Student: The target is a YlbF family regulator from Pelotomaculum, possibly only one domain of it, and the binder is a nanobody of 125 residues. Here are the two starting sequences.
Target: MSEAILNKARELGLELSNSKEFQNVREAEMRMMQNPEAQSILQEFYSLQHALQSMQAQGLPLSESQQIEFADCQKRMFNNPYINNFFQAQEKFETILDQVNKIISDFIGIGGGCGSEDECHPGHDCGCGCS
Starting nanobody: QVQLVESGGGSVQAGGSLRLSCAASGQTYIIRVVGWFRQAPGKEREGVAALDINYGLLYYADSVKGRFTVSLDNAKNTVYLQMNSLKPEDTALYYCAALSRNTRKALEEEKYRYWGQGTQVTVSA

Backbone model:
Amino acid sequence: MSEAILNKARELGLELSNSKEFQNVREAEMRMMQNPEAQSILQEFYSLQHALQSMQAQGLPLSESQQIEFADCQKRMFNNPYINNFFQAQEKFETILDQVNKIISDFIGIGGGCGSEDECHPGHDCGCGCS
Amino acid sequence: QVQLVESGGGSVQAGGSLRLSCAASGQTYIIRVVGWFRQAPGKEREGVAALDINYGLLYYADSVKGRFTVSLDNAKNTVYLQMNSLKPEDTALYYCAALSRNTRKALEEEKYRYWGQGTQVTVSA
Repeated sequence: MSEAILNKARELGLELSNSKEFQNVREAEMRMMQNPEAQSILQEFYSLQHALQSMQAQGLPLSESQQIEFADCQKRMFNNPYINNFFQAQEKFETILDQVNKIISDFIGIGGGCGSEDECHPGHDCGCGCS
Repeated sequence: QVQLVESGGGSVQAGGSLRLSCAASGQTYIIRVVGWFRQAPGKEREGVAALDINYGLLYYADSVKGRFTVSLDNAKNTVYLQMNSLKPEDTALYYCAALSRNTRKALEEEKYRYWGQGTQVTVSA
């Protein structure tokens, strides 16, 4: 296996871990875990989620009131500024990971390296994943 | 690489029910969010419902809240869309889609990378 490729992967990992976007995720998570209201909402949400998963595993139907209770808890979770900031930070960081994967794919041709549009079969095969 | 196959479409009278299935295969462990989208004739495709597998978050369009339910069967790598109290305006080609990262904008189709070919749902008056 090429040590040069692995060294570049290690350098990329270090850059990602030191990135503003990753540091924002870590900071947002820390602030969320330090906030009692955010912790309380998260505990309630995961307790409800566990209960719903247990009912589904037993083949029991979810009542409309249970669906409403879960939706209301999820709404409170997204309205909490600490939890909201954490999810926003995660979304931005995962966008960066997407962009990294796209760059790699573009260079090695997996994601869309079918050649130019003129080389695609007209009318039928141009939708084959050359994007 | 993820492949998605929808099933369960068909014709039903208004007020009826259908359950759509989205079976995932390939590298299913990378899937974070599964969404259901629909496109009625002459209209733009719109998000209907979505499930964040890792955090258990649920998303529903206002037009389907209380009528549609999304759920997951981990053992079968299958996500379901239970559609109750169907209306003629629910008639559309329904698509399953998957995303390998978390998002709070789970009903926005531009976030999704993997798509099924669709299953037709027709609701007659």
What does the site on the target look like?

Tutor: It is mostly helical. Target residues F45, F70, M77, F78, F86 and F87 offer greasy and aromatic surface, while E91, E94 and D98 form an acidic stretch, with Q49, Q74, N84 and Q90 adding polar groups. Loop residues such as I110 and P122 lie at the edge. Every structure here, and every verdict of better, worse or unchanged, is a computed estimate, not a measurement. Binder residues are numbered straight along the chain. The starting nanobody has no reliable modelled placement on the target, so its contacts can't be read.

Student: Take the mutant with two substitutions, L58A in CDR2 and R113E in CDR3. One trims a greasy side chain, the other turns a positive charge negative. How does it fare?

Tutor: It ranks lower than the parent sequence, by a plain margin. Neither the old nor the new side chains have a trustworthy position, so no contact explains the drop, and the pair can't be separated. One might suspect that a negative charge suits an acidic site poorly, but that is only an inference. The parent sequence stays as it was.

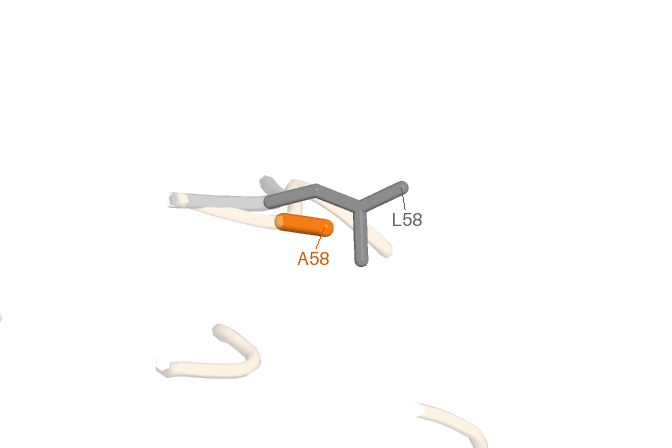
Close-up of L58A, with the old side chain in gray and the new one in orange, the earlier binder laid onto the new pose; target residues would be blue, but none is close enough to be drawn. Throughout, dashed lines are the polar contacts of just the one model drawn; the text follows the consensus of the predictions, so the two can differ.

Student: Next, R104Y with R113N, both in CDR3. Two positive charges go, and an aromatic ring arrives at 104.

Tutor: This mutant is computed to be unfavorable, again plainly so. The placement remains unreliable before and after, so the contacts are silent on the cause. With two substitutions made together, neither can be blamed yet. The parent sequence is unchanged.

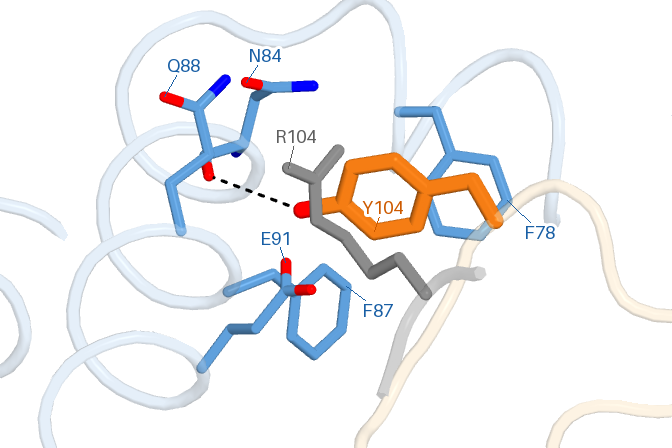
Close-up of R104Y near the target's F78, N84, F87, Q88 and E91.

Student: Then what about R104N alone? It swaps a long, charged side chain for a short, neutral one.

Tutor: It is predicted to be harmful, to a plain degree. This one isolates position 104, so the loss belongs to that substitution. The models still give no dependable contacts, but the result hints that the arginine's length or charge matters there. We keep R104.

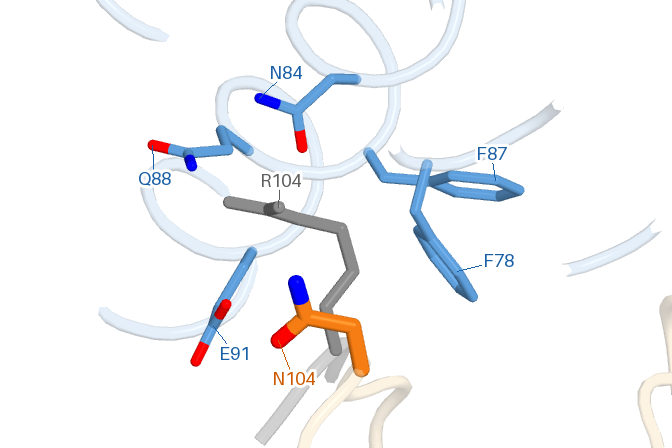
Close-up of R104N near the target's F78, N84, F87, Q88 and E91.

Student: G56P sits in CDR2. Glycine is the most flexible residue and proline the most rigid. What happens?

Tutor: The mutant ranks lower, clearly. No reliable contacts exist on either side of the change, but proline restricts the backbone, and that may disturb the loop. G56 stays in the parent sequence.

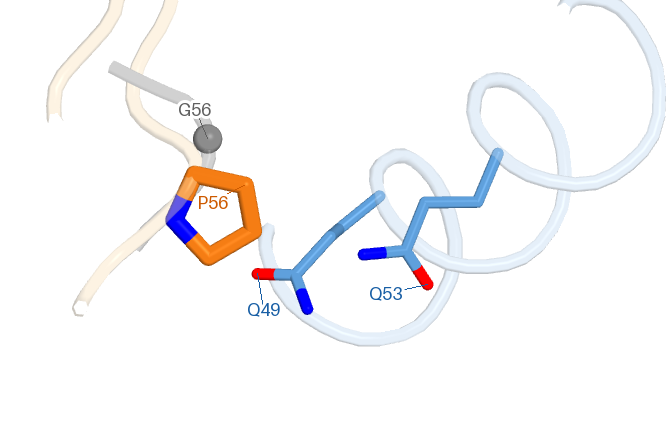
Close-up of G56P near the target's Q49 and Q53.

Student: And R113N by itself, which removes a positive charge from the end of CDR3?

Tutor: It is predicted to be harmless: the mutant and the parent sequence rank about level. The placement is too uncertain to show what either side chain does. With no gain to carry forward, R113 is kept.

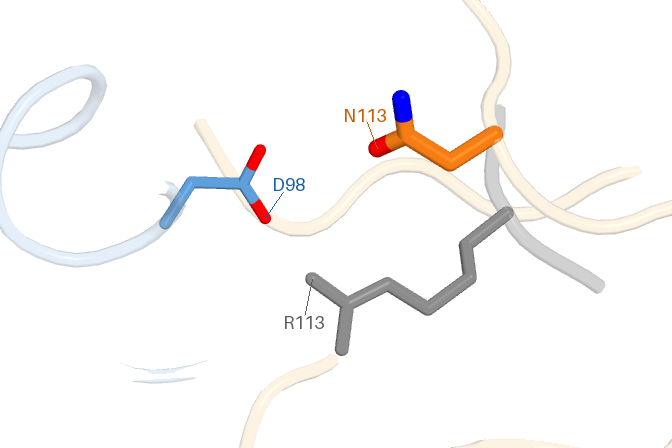
Close-up of R113N near the target's D98.

Student: R101Y is also in CDR3. It trades a positive charge for an aromatic ring with a hydroxyl. Facing an acidic site, would that help or hurt?

Tutor: It is predicted to be very helpful, and the mutant ranks far higher. R101 had no readable contacts, whereas Y101 packs against the target's E91, E94, T95 and D98. Charge alone would have favored arginine, so the ring's broad surface is the likelier benefit, though that is an inference. Y101 is carried forward, and the parent sequence now has a placement whose contacts can be discussed.

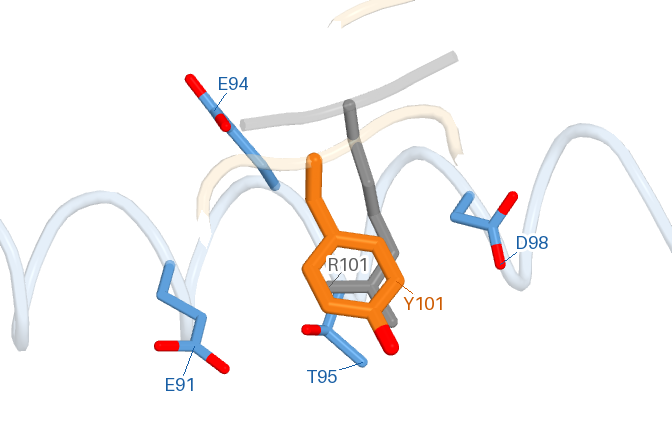
Close-up of R101Y beside the target's E91, E94, T95 and D98.

Student: On that new parent sequence, consider L58Q in CDR2 together with S100G in CDR3. A greasy residue becomes polar, and a small polar one loses its side chain.

Tutor: The modelled interface improves, by a plain margin. At 58, little changes: both L58 and Q58 pack against the target's F70, and the backbone hydrogen bond to its Q74 remains. At 100, the serine's hydrogen bond to the target's D98 disappears, leaving G100 only in light contact with E94 and D98. Elsewhere, the binder's R32 gains packing on the target's E94, while the binder's Y59 loses packing on F78. These mixed changes don't clearly explain the gain, and the pair must share the credit. Q58 and G100 both join Y101 in the parent sequence.

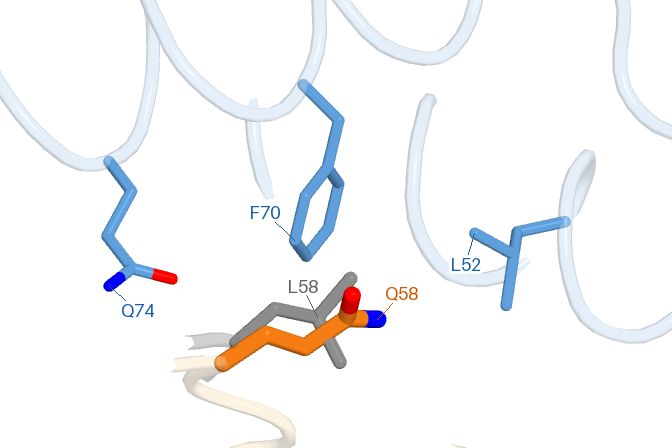
Close-up of L58Q near the target's L52, F70 and Q74.

Student: N102S is next door to Y101. It replaces one small polar side chain with a smaller one.

Tutor: It is predicted to be harmless, with no real change in rank. N102 packs on the target's Q90 and E91, and its backbone hydrogen-bonds to E94. S102 gives up that packing but keeps the backbone bond and adds a hydrogen bond from its side chain to E94. The new polar contact may make up for the lost packing. N102 remains in the parent sequence.

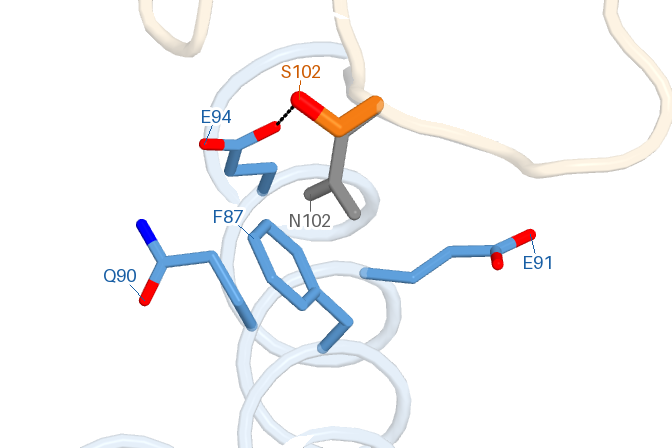
Close-up of N102S near the target's F87, Q90, E91 and E94.

Student: Back in CDR2, G56L puts a greasy side chain where there was none. Does the extra surface pay?

Tutor: No, the mutant ranks plainly lower. G56 lies only lightly against the target's F45, Q49 and F70, whereas L56 packs on Q49. That is more contact, yet a worse prediction, perhaps because a greasy side chain gains little from a polar glutamine. G56 is retained.

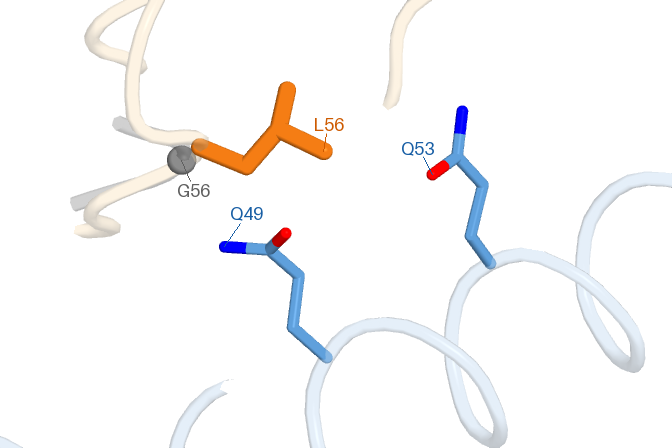
Close-up of G56L near the target's Q49 and Q53.

Student: N54K, also in CDR2, introduces a positive charge near all those acids.

Tutor: The result is neutral, with the two designs ranking about the same. N54 grazes the target's E94, and K54 only grazes Q90 and E94. The charge is of the right sign, but with contact this slight it probably has little effect. The parent sequence keeps N54.

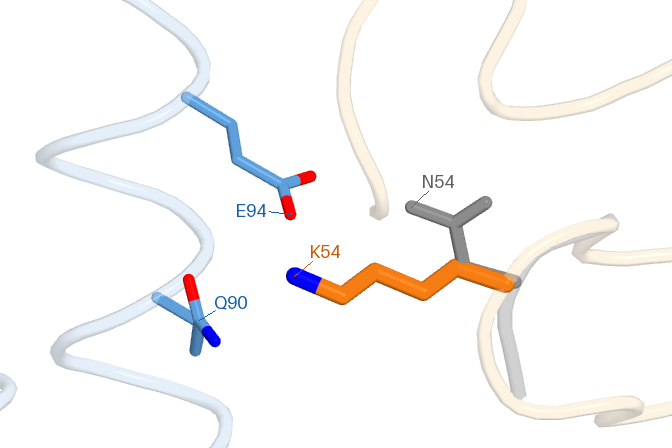
Close-up of N54K near the target's Q90 and E94.

Student: We met R113N before there was a placement to read. What does it do in the current parent sequence?

Tutor: Once more it is predicted to be harmless. Here R113 forms a salt bridge with the target's D98 and packs on its K102. N113 keeps only light contact with D98, K102 and the target's G113. Losing a salt bridge sounds costly, but the nearby positive charge of K102 may offset part of its value. R113 stays.

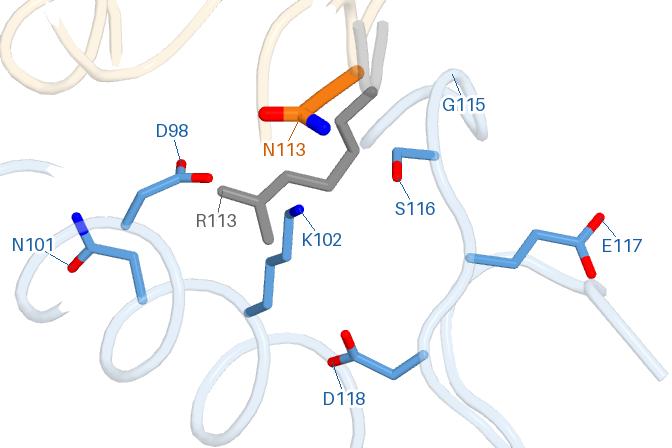
Close-up of R113N near the target's D98, N101, K102, G115, S116, E117 and D118.

Student: Y101F removes just the hydroxyl from that CDR3 tyrosine. Is the hydroxyl important?

Tutor: Apparently not: the substitution is neutral, and the mutant ranks about level. Y101 packs on the target's E91, E94, T95 and D98, and F101 keeps all of those except E91. The shared aromatic ring probably does most of the work. Y101 is kept in the parent sequence.

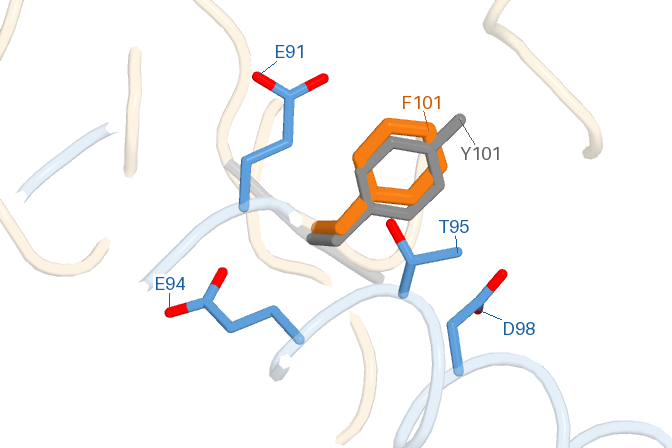
Close-up of Y101F near the target's E91, E94, T95 and D98.

Student: Q27W is in CDR1. A polar side chain becomes a large aromatic one, and the target has greasy residues to offer.

Tutor: The modelled interface deteriorates badly, and the mutant ranks far lower. Q27 just brushes the target's S105, while W27 packs on I104, I108 and I110. The whole binder shifts with it. The binder's Q1 gains a hydrogen bond to S105 and its F68 a backbone one to Q67, but Y55 loses its backbone bond to Q49, and N102 its packing on Q90 and E91. The likely reading is that the bulky, greasy tryptophan favors a different placement at the expense of better contacts. Q27 remains.

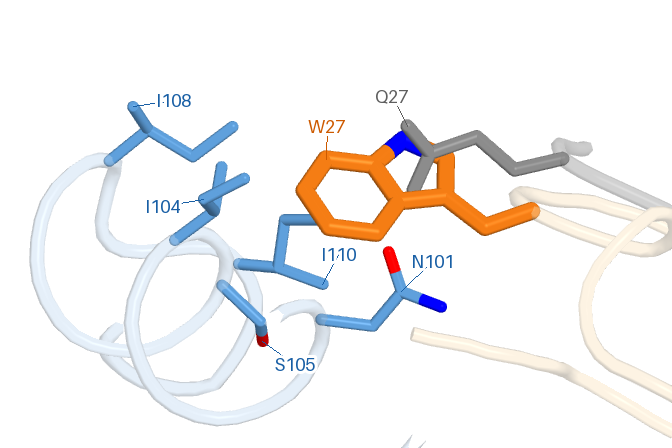
Close-up of Q27W near the target's N101, I104, S105, I108 and I110.

Student: Now a CDR3 pair, Y101L with N102Y. The ring leaves 101 and one appears at 102.

Tutor: This is computed to be strongly unfavorable. Y101 packs on four target residues, E91, E94, T95 and D98; L101 keeps only E94 and D98. Y102 holds the backbone bond to E94 and packs on F87 and E91, but N102's contact with Q90 is gone. The binder's R32 also loses its packing on E94, Y55 its backbone bond to Q49, and R113 its packing on K102. A ring at 102 doesn't seem to replace one at 101, though the two effects can't be separated. Y101 and N102 stay.

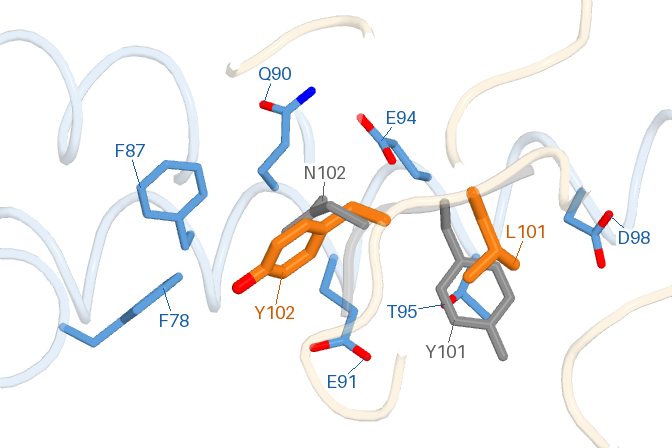
Close-up of N102Y and Y101L near the target's F78, F87, Q90, E91, E94, T95 and D98.

Student: N102K places a positive charge right beside E91 and E94. Surely chemistry has an opinion?

Tutor: The prediction runs against the simple charge argument: the mutant ranks far lower. N102 packs on the target's Q90 and E91 and bonds to E94 through its backbone, but with K102 the binder no longer has a reliable placement. There are no new contacts to compare, so the cause stays open. The parent sequence holds on to N102.

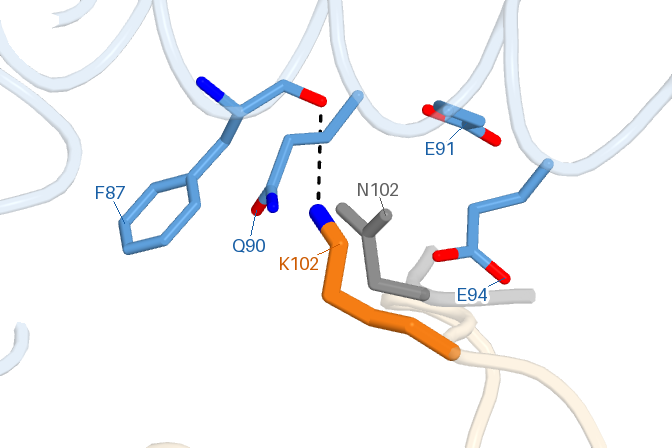
Close-up of N102K near the target's F87, Q90, E91 and E94.

Student: And Y59T in CDR2 with R104M in CDR3? One loses a ring, the other a charge.

Tutor: The pair is predicted to be very harmful, and the reliable placement is lost again. Beforehand, Y59 has slight contact with the target's Q74 and F78, while R104 packs on F78 and hydrogen-bonds to N84. Methionine is long but can't replace arginine's charge or polar contact, which may contribute. The share owed to Y59T is unknown. Neither substitution is adopted.

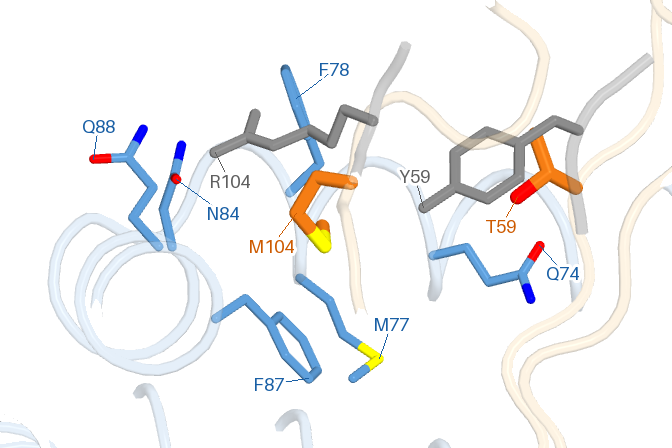
Close-up of R104M and Y59T near the target's Q74, M77, F78, N84, F87 and Q88.

Student: Which design is the overall best, then?

Tutor: The parent sequence as it now stands, carrying R101Y, L58Q and S100G. It ranks far higher than the starting nanobody, with moderate confidence in its modelled interface.
Final design: QVQLVESGGGSVQAGGSLRLSCAASGQTYIIRVVGWFRQAPGKEREGVAALDINYGLQYYADSVKGRFTVSLDNAKNTVYLQMNSLKPEDTALYYCAALGYNTRKALEEEKYRYWGQGTQVTVSA

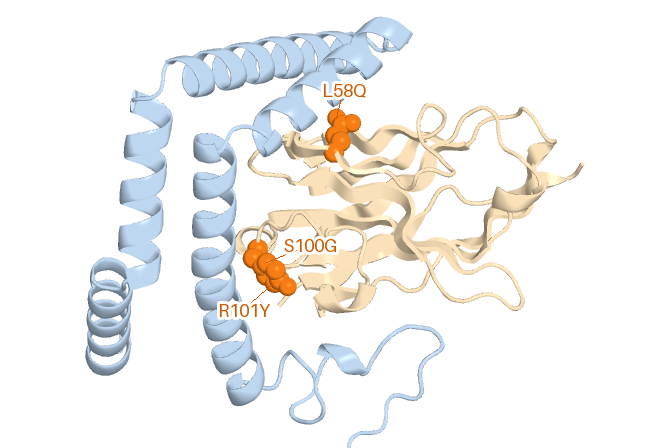
The whole final complex, with the target in pale blue, the binder in pale orange, and the side chains that differ from the start as orange spheres.

Student: So what does this target want from a binder?

Tutor: The predictions favor a CDR3 that lays an aromatic ring along the acidic helix. At 101, tyrosine or phenylalanine serves; leucine fell short, but only alongside N102Y. At 102, a small polar residue, asparagine or serine, is favored, and lysine is best avoided. At 104, keep arginine, which reaches the target's F78 and N84: asparagine alone ranked lower, and tyrosine and methionine did so in pairs.

In CDR2, keep glycine at 56, since both proline and leucine ranked lower. Q58 together with G100 is favored, without knowing which matters more. Y55 and L57 also touch the target's helices in the final model, through Q49, F86, F87 and Q90 for Y55, and F45, Q74, F78 and F87 for L57, but neither was varied.

Positions 54 and 113 look tolerant: N54K and R113N change little. Avoid a bulky aromatic at 27, where it moves the binder. Above all, don't count on added charge or added contact alone, because N102K and G56L both looked plausible and were predicted to be worse.